The binder covers a surface made mostly of strands on bacterial large ribosomal subunit protein bL21, where hydrophobic side chains lie among charged ones. It is a nanobody, and both chains are numbered sequentially. All structures and effects described here come from computation, with no experimental measurement.

Target: MSYAIIETGGKQYRVEVGRFYDVELLEAEPDSKLTIDKVLFANLDGDISIGQPIVDNASVEVTVLRHLKAKKVIVYKMRPKKKTRRKNGHRQPLSRIMVEAINLSGKAA

Starting nanobody: QVQLQESGGGLVQPGGSLRLSCAASGTIAGIDSLGWYRQAPGKERELVASIYKDGEAYYAESVEGRFTISRDNVKNTLYLQMNSLKPEDTAMYYCRDYDSNSWGQGTQVTVSS

A model of the two together, with the target as the first chain:
């Protein structure tokens, strides 16, 4: 089983090849390919590489499928003794990506 | 490593339909992700659709609403139902097993205007 932990948009994601992920909005156009170099950890079929803080010569290739807004999140303000819940809609801008490959120098997944 | 063989391509008029099949040499029931890609002449291979073993499917924006991916774990076959075909869908279509990073040899789809 192969996976990596990547960092993009200030957040970390555990990714596997062949899966879709919604990550912080990327600058790439839909249907474009992008390489993510900020890899914190990789496990390539049991061969573990741990970043210090970045795994050298590691990358994750992705295809950007589309840009979207996250599922609406209702943010409640809770008030003691009274409460009327106040609904605030918030939709985080995201990019949906397909993980195409996890690469490590001299190894590939 | 599973071997994959696509079939079902051909020549079709705009607005027509085709169903592509991808036969596997072994069981696909344990494969987490399978997908269809396409490559038009002079272009890079692009993702068309993918499907998880639980049946959840994802589609490229350009084909959403027109194409349907499915998998038949009894017949060990991945399908792509293509409806409302456009000339822009003309390409060599490939199936992919993400678990082993295996590809089929491709089947040509041509939509003549």
């Amino acid at each position: 089983m192969s996976y990596a932990i990547i960092e993009t948009g200030g957040k970390q994601y555990r990714v596997e090849v062949g899966r879709f992920y919604d990550v912080e909005l990327l600058e790439a156009e839909p249907d474009s390919k992008l390489t993510i170099d900020k890899v914190l950890f990789a496990n390539l079929d049991g061969d573990i590489s741990i970043g210090q803080p970045i795994v050298d010569n590691a990358s994750v290739e992705v295809t950007v499928l589309r840009h979207l807004k996250a599922k609406k999140v209702i943010v409640y303000k809770m008030r003691p003794k009274k409460k009327t819940r106040r609904k605030n809609g918030h939709r985080q801008p995201l990019s949906r990506i397909m993980v195409e490959a996890i690469n490590l120098s001299g190894k590939a997944a | 490593q599973v071997q994959l063989q696509e079939s079902g391509g051909g020549l079709v008029q705009p607005g027509g339909s085709l169903r592509l099949s991808c036969a596997a040499s072994g069981t696909i029931a344990g494969i987490d992700s399978l997908g269809w890609y396409r490559q038009a002449p002079g272009k890079e291979r692009e993702l068309v659709a993918s499907i998880y073993k639980d049946g959840e499917a994802y589609y490229a924006e350009s084909v959403e609403g027109r194409f349907t991916i499915s998998r038949d774990n009894v017949k060990n076959t991945l399908y792509l139902q293509m409806n409302s075909l456009k000339p822009e869908d003309t390409a060599m279509y490939y199936c992919r097993d993400y678990d082993s990073n295996s590809w089929g040899q491709g089947t040509q789809v041509t939509v003549s205007s």

Each variant adds one mutation to the parent, the best design up to that point.

## Arg96 to Trp

What follows from changing the binder's arginine 96 to tryptophan, in CDR3?

The mutation is predicted to impair binding. Arginine forms a salt bridge with the target's Glu100 and a hydrogen bond to its backbone. Tryptophan cannot supply the charge, and the variant has no reliable pose. Arginine stays.

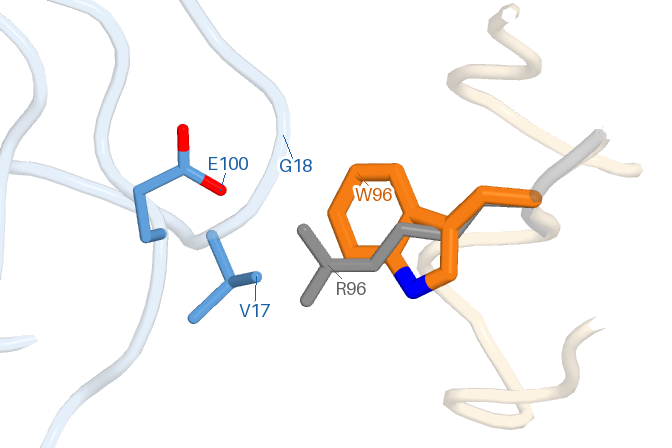
Arginine 96 (gray) to tryptophan (orange), laid onto the parent's pose, with target Val17, Gly18 and Glu100 (blue). These views use one predicted model apiece and draw its polar contacts as dashes; the text goes by what most predictions agree on, which may be fewer bonds.

## Tyr58 to Val

How does tyrosine 58 to valine fare in CDR2?

It is a predicted gain. Tyrosine lies against target Phe20 and Arg96, whereas valine touches Phe20 and Leu65, a hydrophobic pair that plausibly suits it. Elsewhere, binder Tyr52 gains a hydrogen bond to the target's Gly18 backbone and Ser62 one to target Asp31, while binder Tyr98 loses contact with target Met98. This variant becomes the parent.

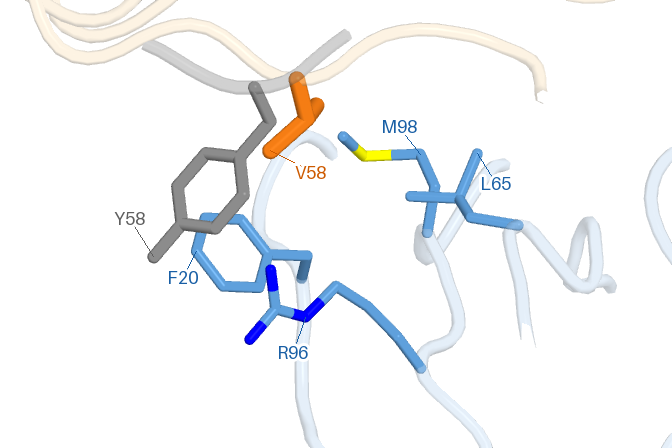
Tyrosine 58 to valine, with target Phe20, Leu65, Arg96 and Met98.

## Arg96 to Tyr

What about the binder's arginine 96 to tyrosine?

This is predicted to be very damaging, and no convincing pose emerges. Like tryptophan, tyrosine is aromatic and neutral, which suggests that target Glu100 needs a positive partner. The parent is kept.

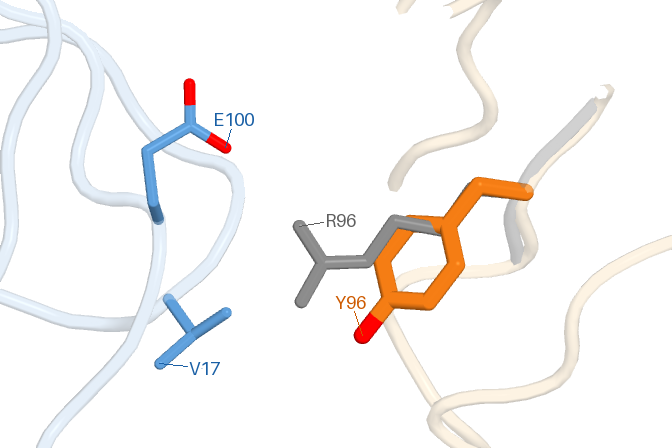
Arginine 96 to tyrosine, laid onto the parent's pose, with target Val17 and Glu100.

## Ser33 to Asn

In CDR1, what does serine 33 to asparagine do?

It is predicted to be harmless, with no clear benefit. Both polar side chains hydrogen-bond to the backbone of target Gly18, so little changes and serine remains.

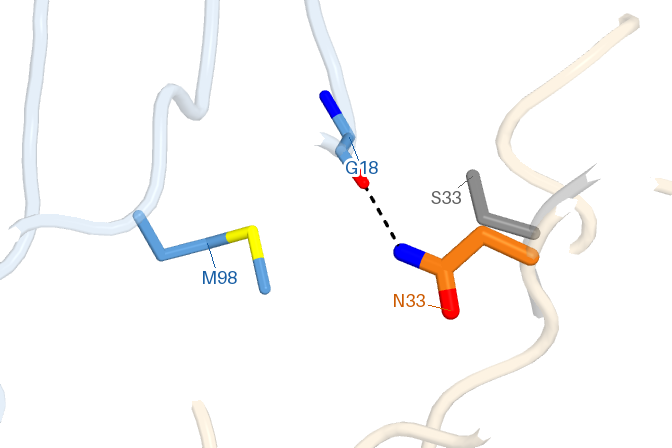
Serine 33 to asparagine, with target Gly18 and Met98.

## Tyr98 to Glu

What is the effect of tyrosine 98 to glutamate in CDR3?

It is a large predicted loss. The tyrosine rests on target Gly18, where the lack of a side chain can let a flat ring approach closely. Glutamate offers no such face, its variant cannot be placed with confidence, and it is dropped.

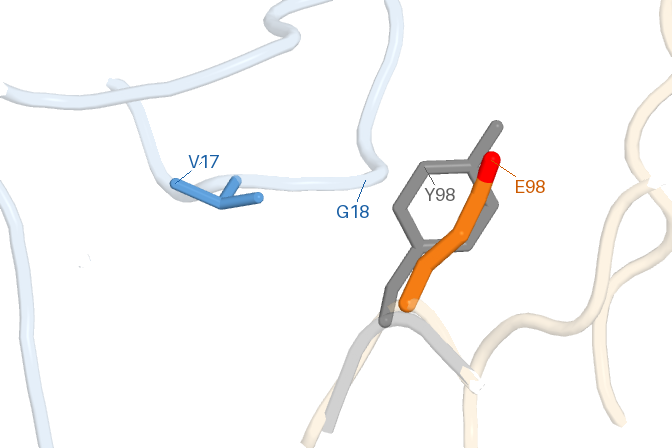
Tyrosine 98 to glutamate, laid onto the parent's pose, with target Val17 and Gly18.

## Ser50 to Leu

How does CDR2 respond to serine 50 to leucine?

The mutation is predicted to diminish binding. Serine only grazes target Met98, while leucine packs against it, as binder Tyr98 now does too. These added contacts do not explain the loss. Serine is retained.

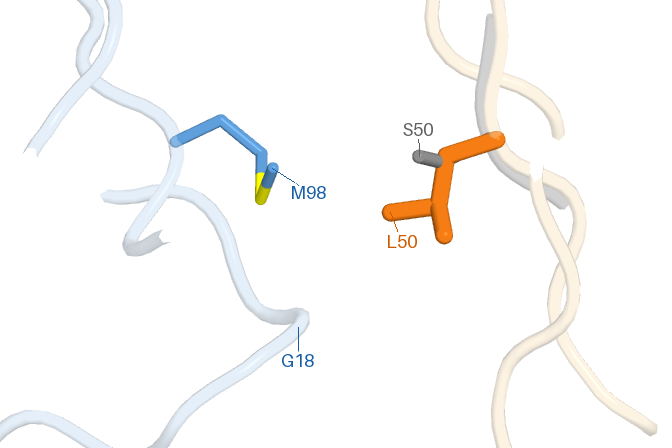
Serine 50 to leucine, with target Gly18 and Met98.

## Ser50 to Arg

And serine 50 to arginine?

This is predicted to impair binding severely, leaving the pose uncertain. A long, charged side chain may find no room where serine sits beside target Met98. The parent stands.

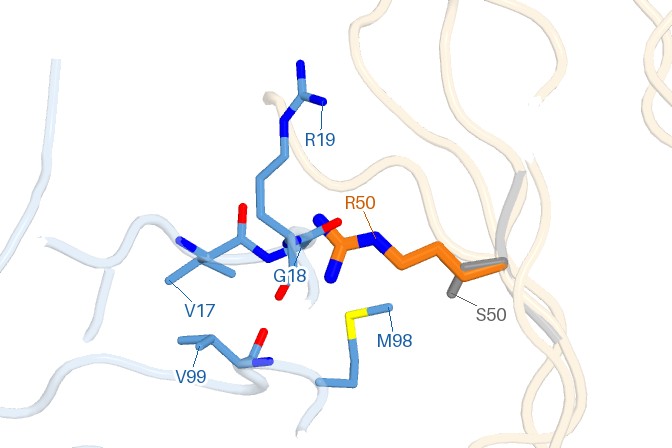
Serine 50 to arginine, laid onto the parent's pose, with target Val17, Gly18, Arg19, Met98 and Val99.

## Tyr59 to Asn

What comes of tyrosine 59 to asparagine in CDR2?

It is predicted to improve binding. Either residue hydrogen-bonds to target Arg66 through its own backbone, so the ring appears dispensable. Binder Ser33 now packs against target Gly18, while binder Tyr52 loses its hydrogen bond there. The benefit may therefore be indirect, and the mutation is carried forward.

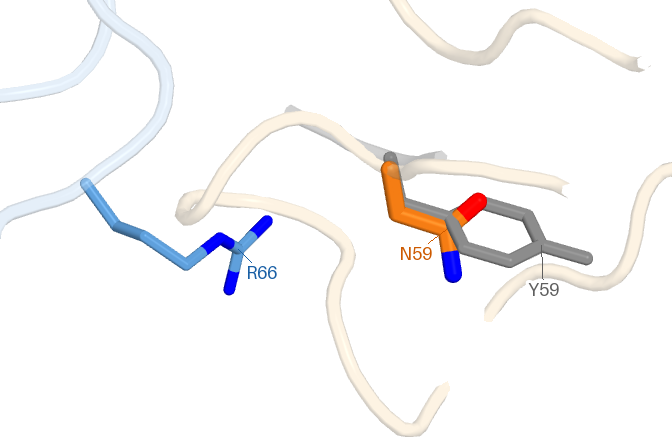
Tyrosine 59 to asparagine, with target Arg66.

## Ser33 to Asn with Asn59

What does serine 33 to asparagine do in this parent?

Here it is predicted to be harmful. Asparagine keeps serine's packing and backbone hydrogen bond at target Gly18, and also bonds to the backbone of target Val17. The contacts leave the loss unexplained, but a mutation tolerated in one parent need not be in another. Serine stays.

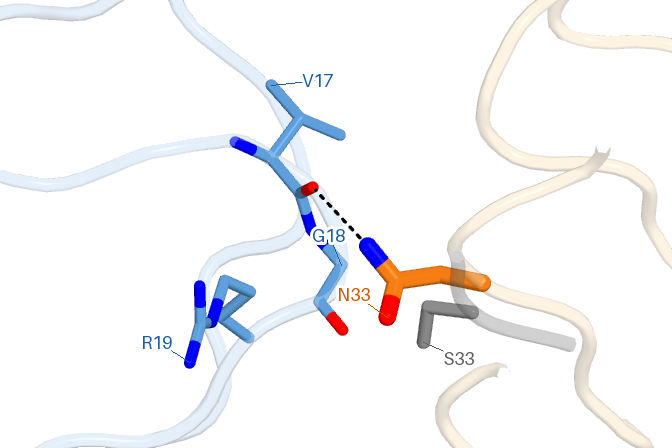
Serine 33 to asparagine, with target Val17, Gly18 and Arg19.

## Ser50 to Tyr

What happens with serine 50 to tyrosine?

The result is a large predicted loss, with no trustworthy pose. Serine's light touch on target Met98 may reflect a tight space that a ring overfills. The variant is set aside.

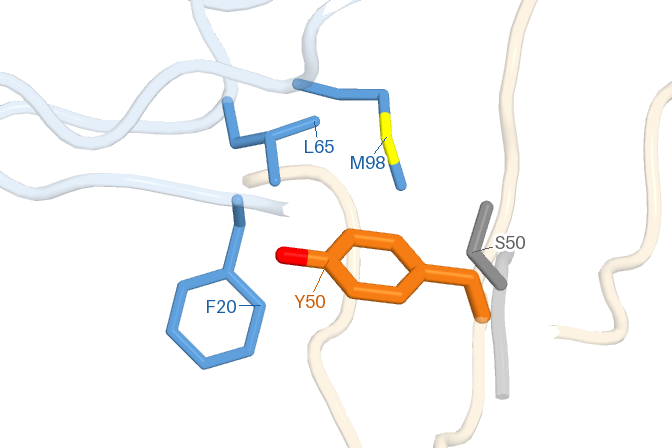
Serine 50 to tyrosine, with target Phe20, Leu65 and Met98.

## Tyr98 to Arg

How does tyrosine 98 to arginine turn out?

It is predicted to diminish binding sharply. The ring on target Gly18 is gone and the pose becomes doubtful. A positive charge thus seems no better a substitute than a negative one, and tyrosine is kept.

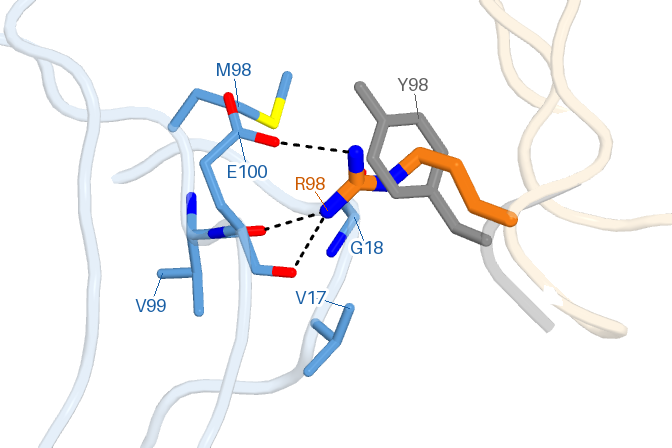
Tyrosine 98 to arginine, with target Val17, Gly18, Met98, Val99 and Glu100.

## Ser33 to Leu

What results from serine 33 to leucine?

This is predicted to be highly damaging, and no dependable pose is found. Unlike serine or asparagine, leucine has no side-chain group that can hydrogen-bond to the target's Gly18 backbone, a likely reason. The parent is unchanged.

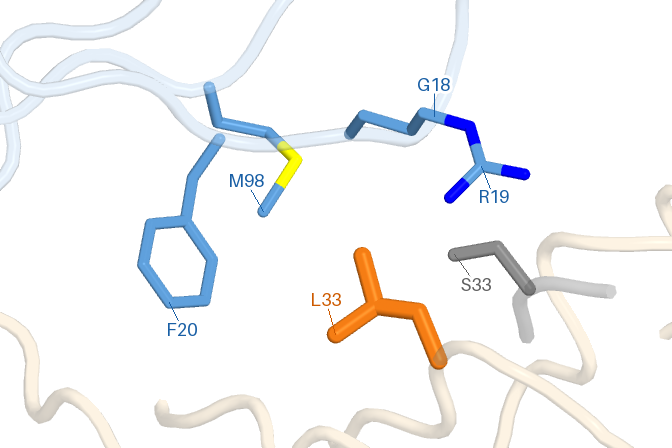
Serine 33 to leucine, with target Gly18, Arg19, Phe20 and Met98.

## Tyr98 to Lys

What does tyrosine 98 to lysine bring?

It brings a large predicted loss and an unsettled pose. A flexible, charged chain probably cannot cover target Gly18 as the ring does, so tyrosine remains.

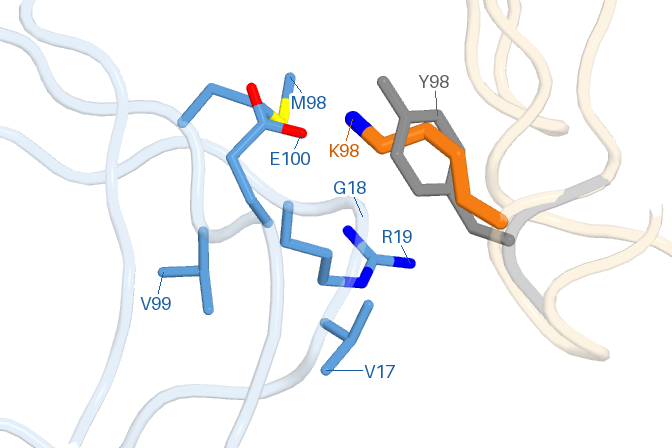
Tyrosine 98 to lysine, laid onto the parent's pose, with target Val17, Gly18, Arg19, Met98, Val99 and Glu100.

## Tyr98 to Ile

How about tyrosine 98 to isoleucine?

This is predicted to be very harmful, again without a credible pose. Isoleucine is uncharged and hydrophobic, so the ring's shape or reach over target Gly18 appears to matter. The mutation is discarded.

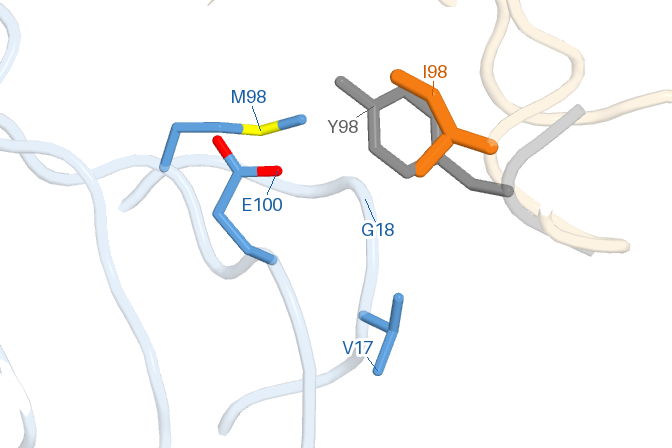
Tyrosine 98 to isoleucine, with target Val17, Gly18, Met98 and Glu100.

## Ser50 to Asp

What is the outcome of serine 50 to aspartate?

It is predicted to impair binding greatly, and the pose is unreliable. Aspartate is only modestly larger than serine, so placing a charge beside hydrophobic target Met98 may add to any crowding. Serine is kept.

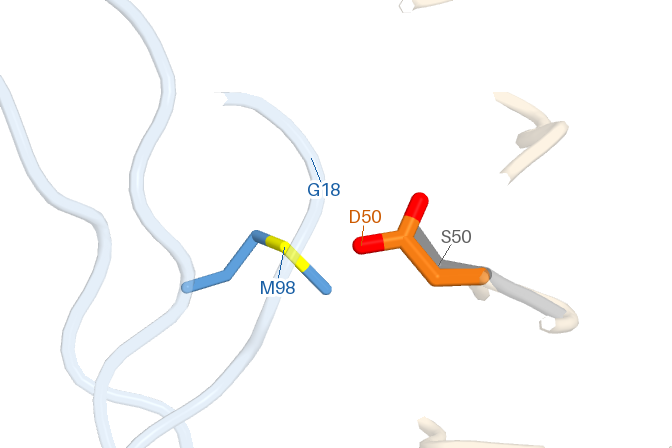
Serine 50 to aspartate, laid onto the parent's pose, with target Gly18 and Met98.

## Asp32 to Glu

In CDR1, how does aspartate 32 to glutamate fare?

It is predicted to be tolerated, with essentially no change. Either acid forms a salt bridge with target Arg19, so the extra length seems immaterial. The parent keeps aspartate.

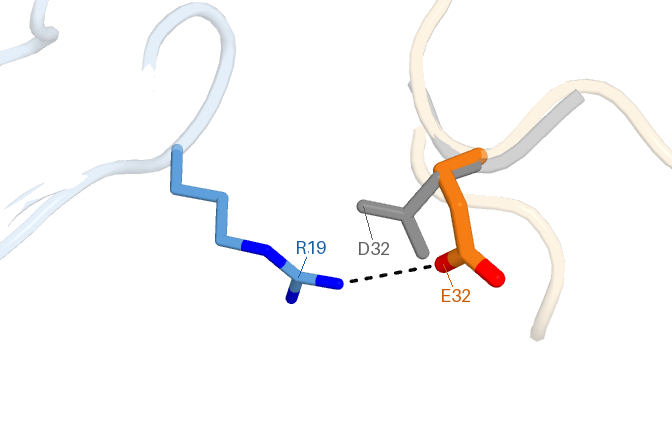
Aspartate 32 to glutamate, with target Arg19.

## Asp32 to Asn

What about aspartate 32 to asparagine?

This is predicted to boost binding. Asparagine gives up the salt bridge to target Arg19 and has no lasting target contact, but Glu56 in the binder's CDR2 takes over the bridge. That pairing may be the more favorable one. The variant becomes the parent.

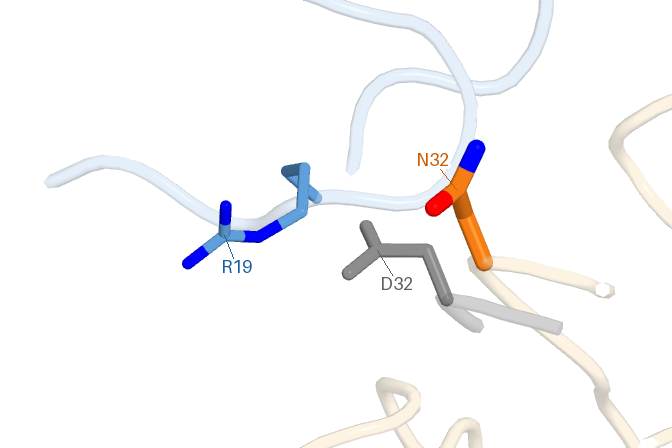
Aspartate 32 to asparagine, with target Arg19.

## Tyr52 to Glu

What does tyrosine 52 to glutamate do in CDR2?

It is predicted to be harmless but no advance. Packing against target Arg19 gives way to a salt bridge with it, while binder Glu56 loses its own bridge. Binder Ser50 and Tyr98 gain packing on target Met98. The changes seem to cancel, and tyrosine stays.

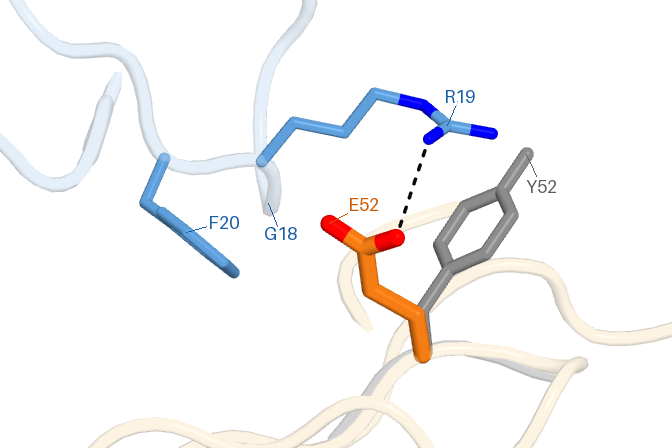
Tyrosine 52 to glutamate, with target Gly18, Arg19 and Phe20.

## What the target favors

The best design combines tyrosine 58 to valine, tyrosine 59 to asparagine and aspartate 32 to asparagine. It is predicted to bind far better than the starting nanobody, with a confidently modelled interface.

Final nanobody: QVQLQESGGGLVQPGGSLRLSCAASGTIAGINSLGWYRQAPGKERELVASIYKDGEAVNAESVEGRFTISRDNVKNTLYLQMNSLKPEDTAMYYCRDYDSNSWGQGTQVTVSS

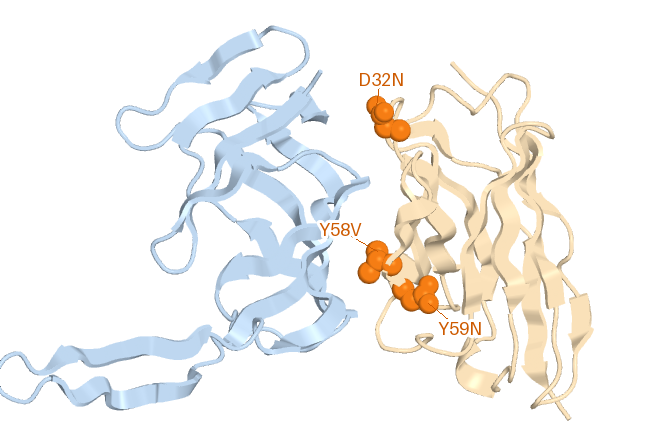
The final complex, with the target pale blue, the binder pale orange and the mutated side chains as orange spheres.

Around target Gly18 and Glu100, the predictions favor a small hydrogen-bonding serine at binder position 33, the tyrosine ring at 98 and a positive arginine at 96. Target Phe20 and Leu65 suit a compact hydrophobic valine at 58. Position 59 reaches target Arg66 through its backbone and does better with asparagine than tyrosine. Target Arg19 keeps an acidic partner throughout, and binder Glu56 fills that role when position 32 is the favored neutral asparagine.

The framework also contributes, though it was not varied. Binder Tyr37 meets target Glu100, Glu44 pairs with target Lys33, Leu47 lies on target Thr63 and Met98, Ser62 bonds to target Asp31, and Glu61 and Glu64 pair with target Arg66.

The predictions argue against aromatic replacements at binder position 96, charged or aliphatic ones at 98, leucine at 33, and bulk or charge at 50. They also show that extra contacts alone need not make a better design.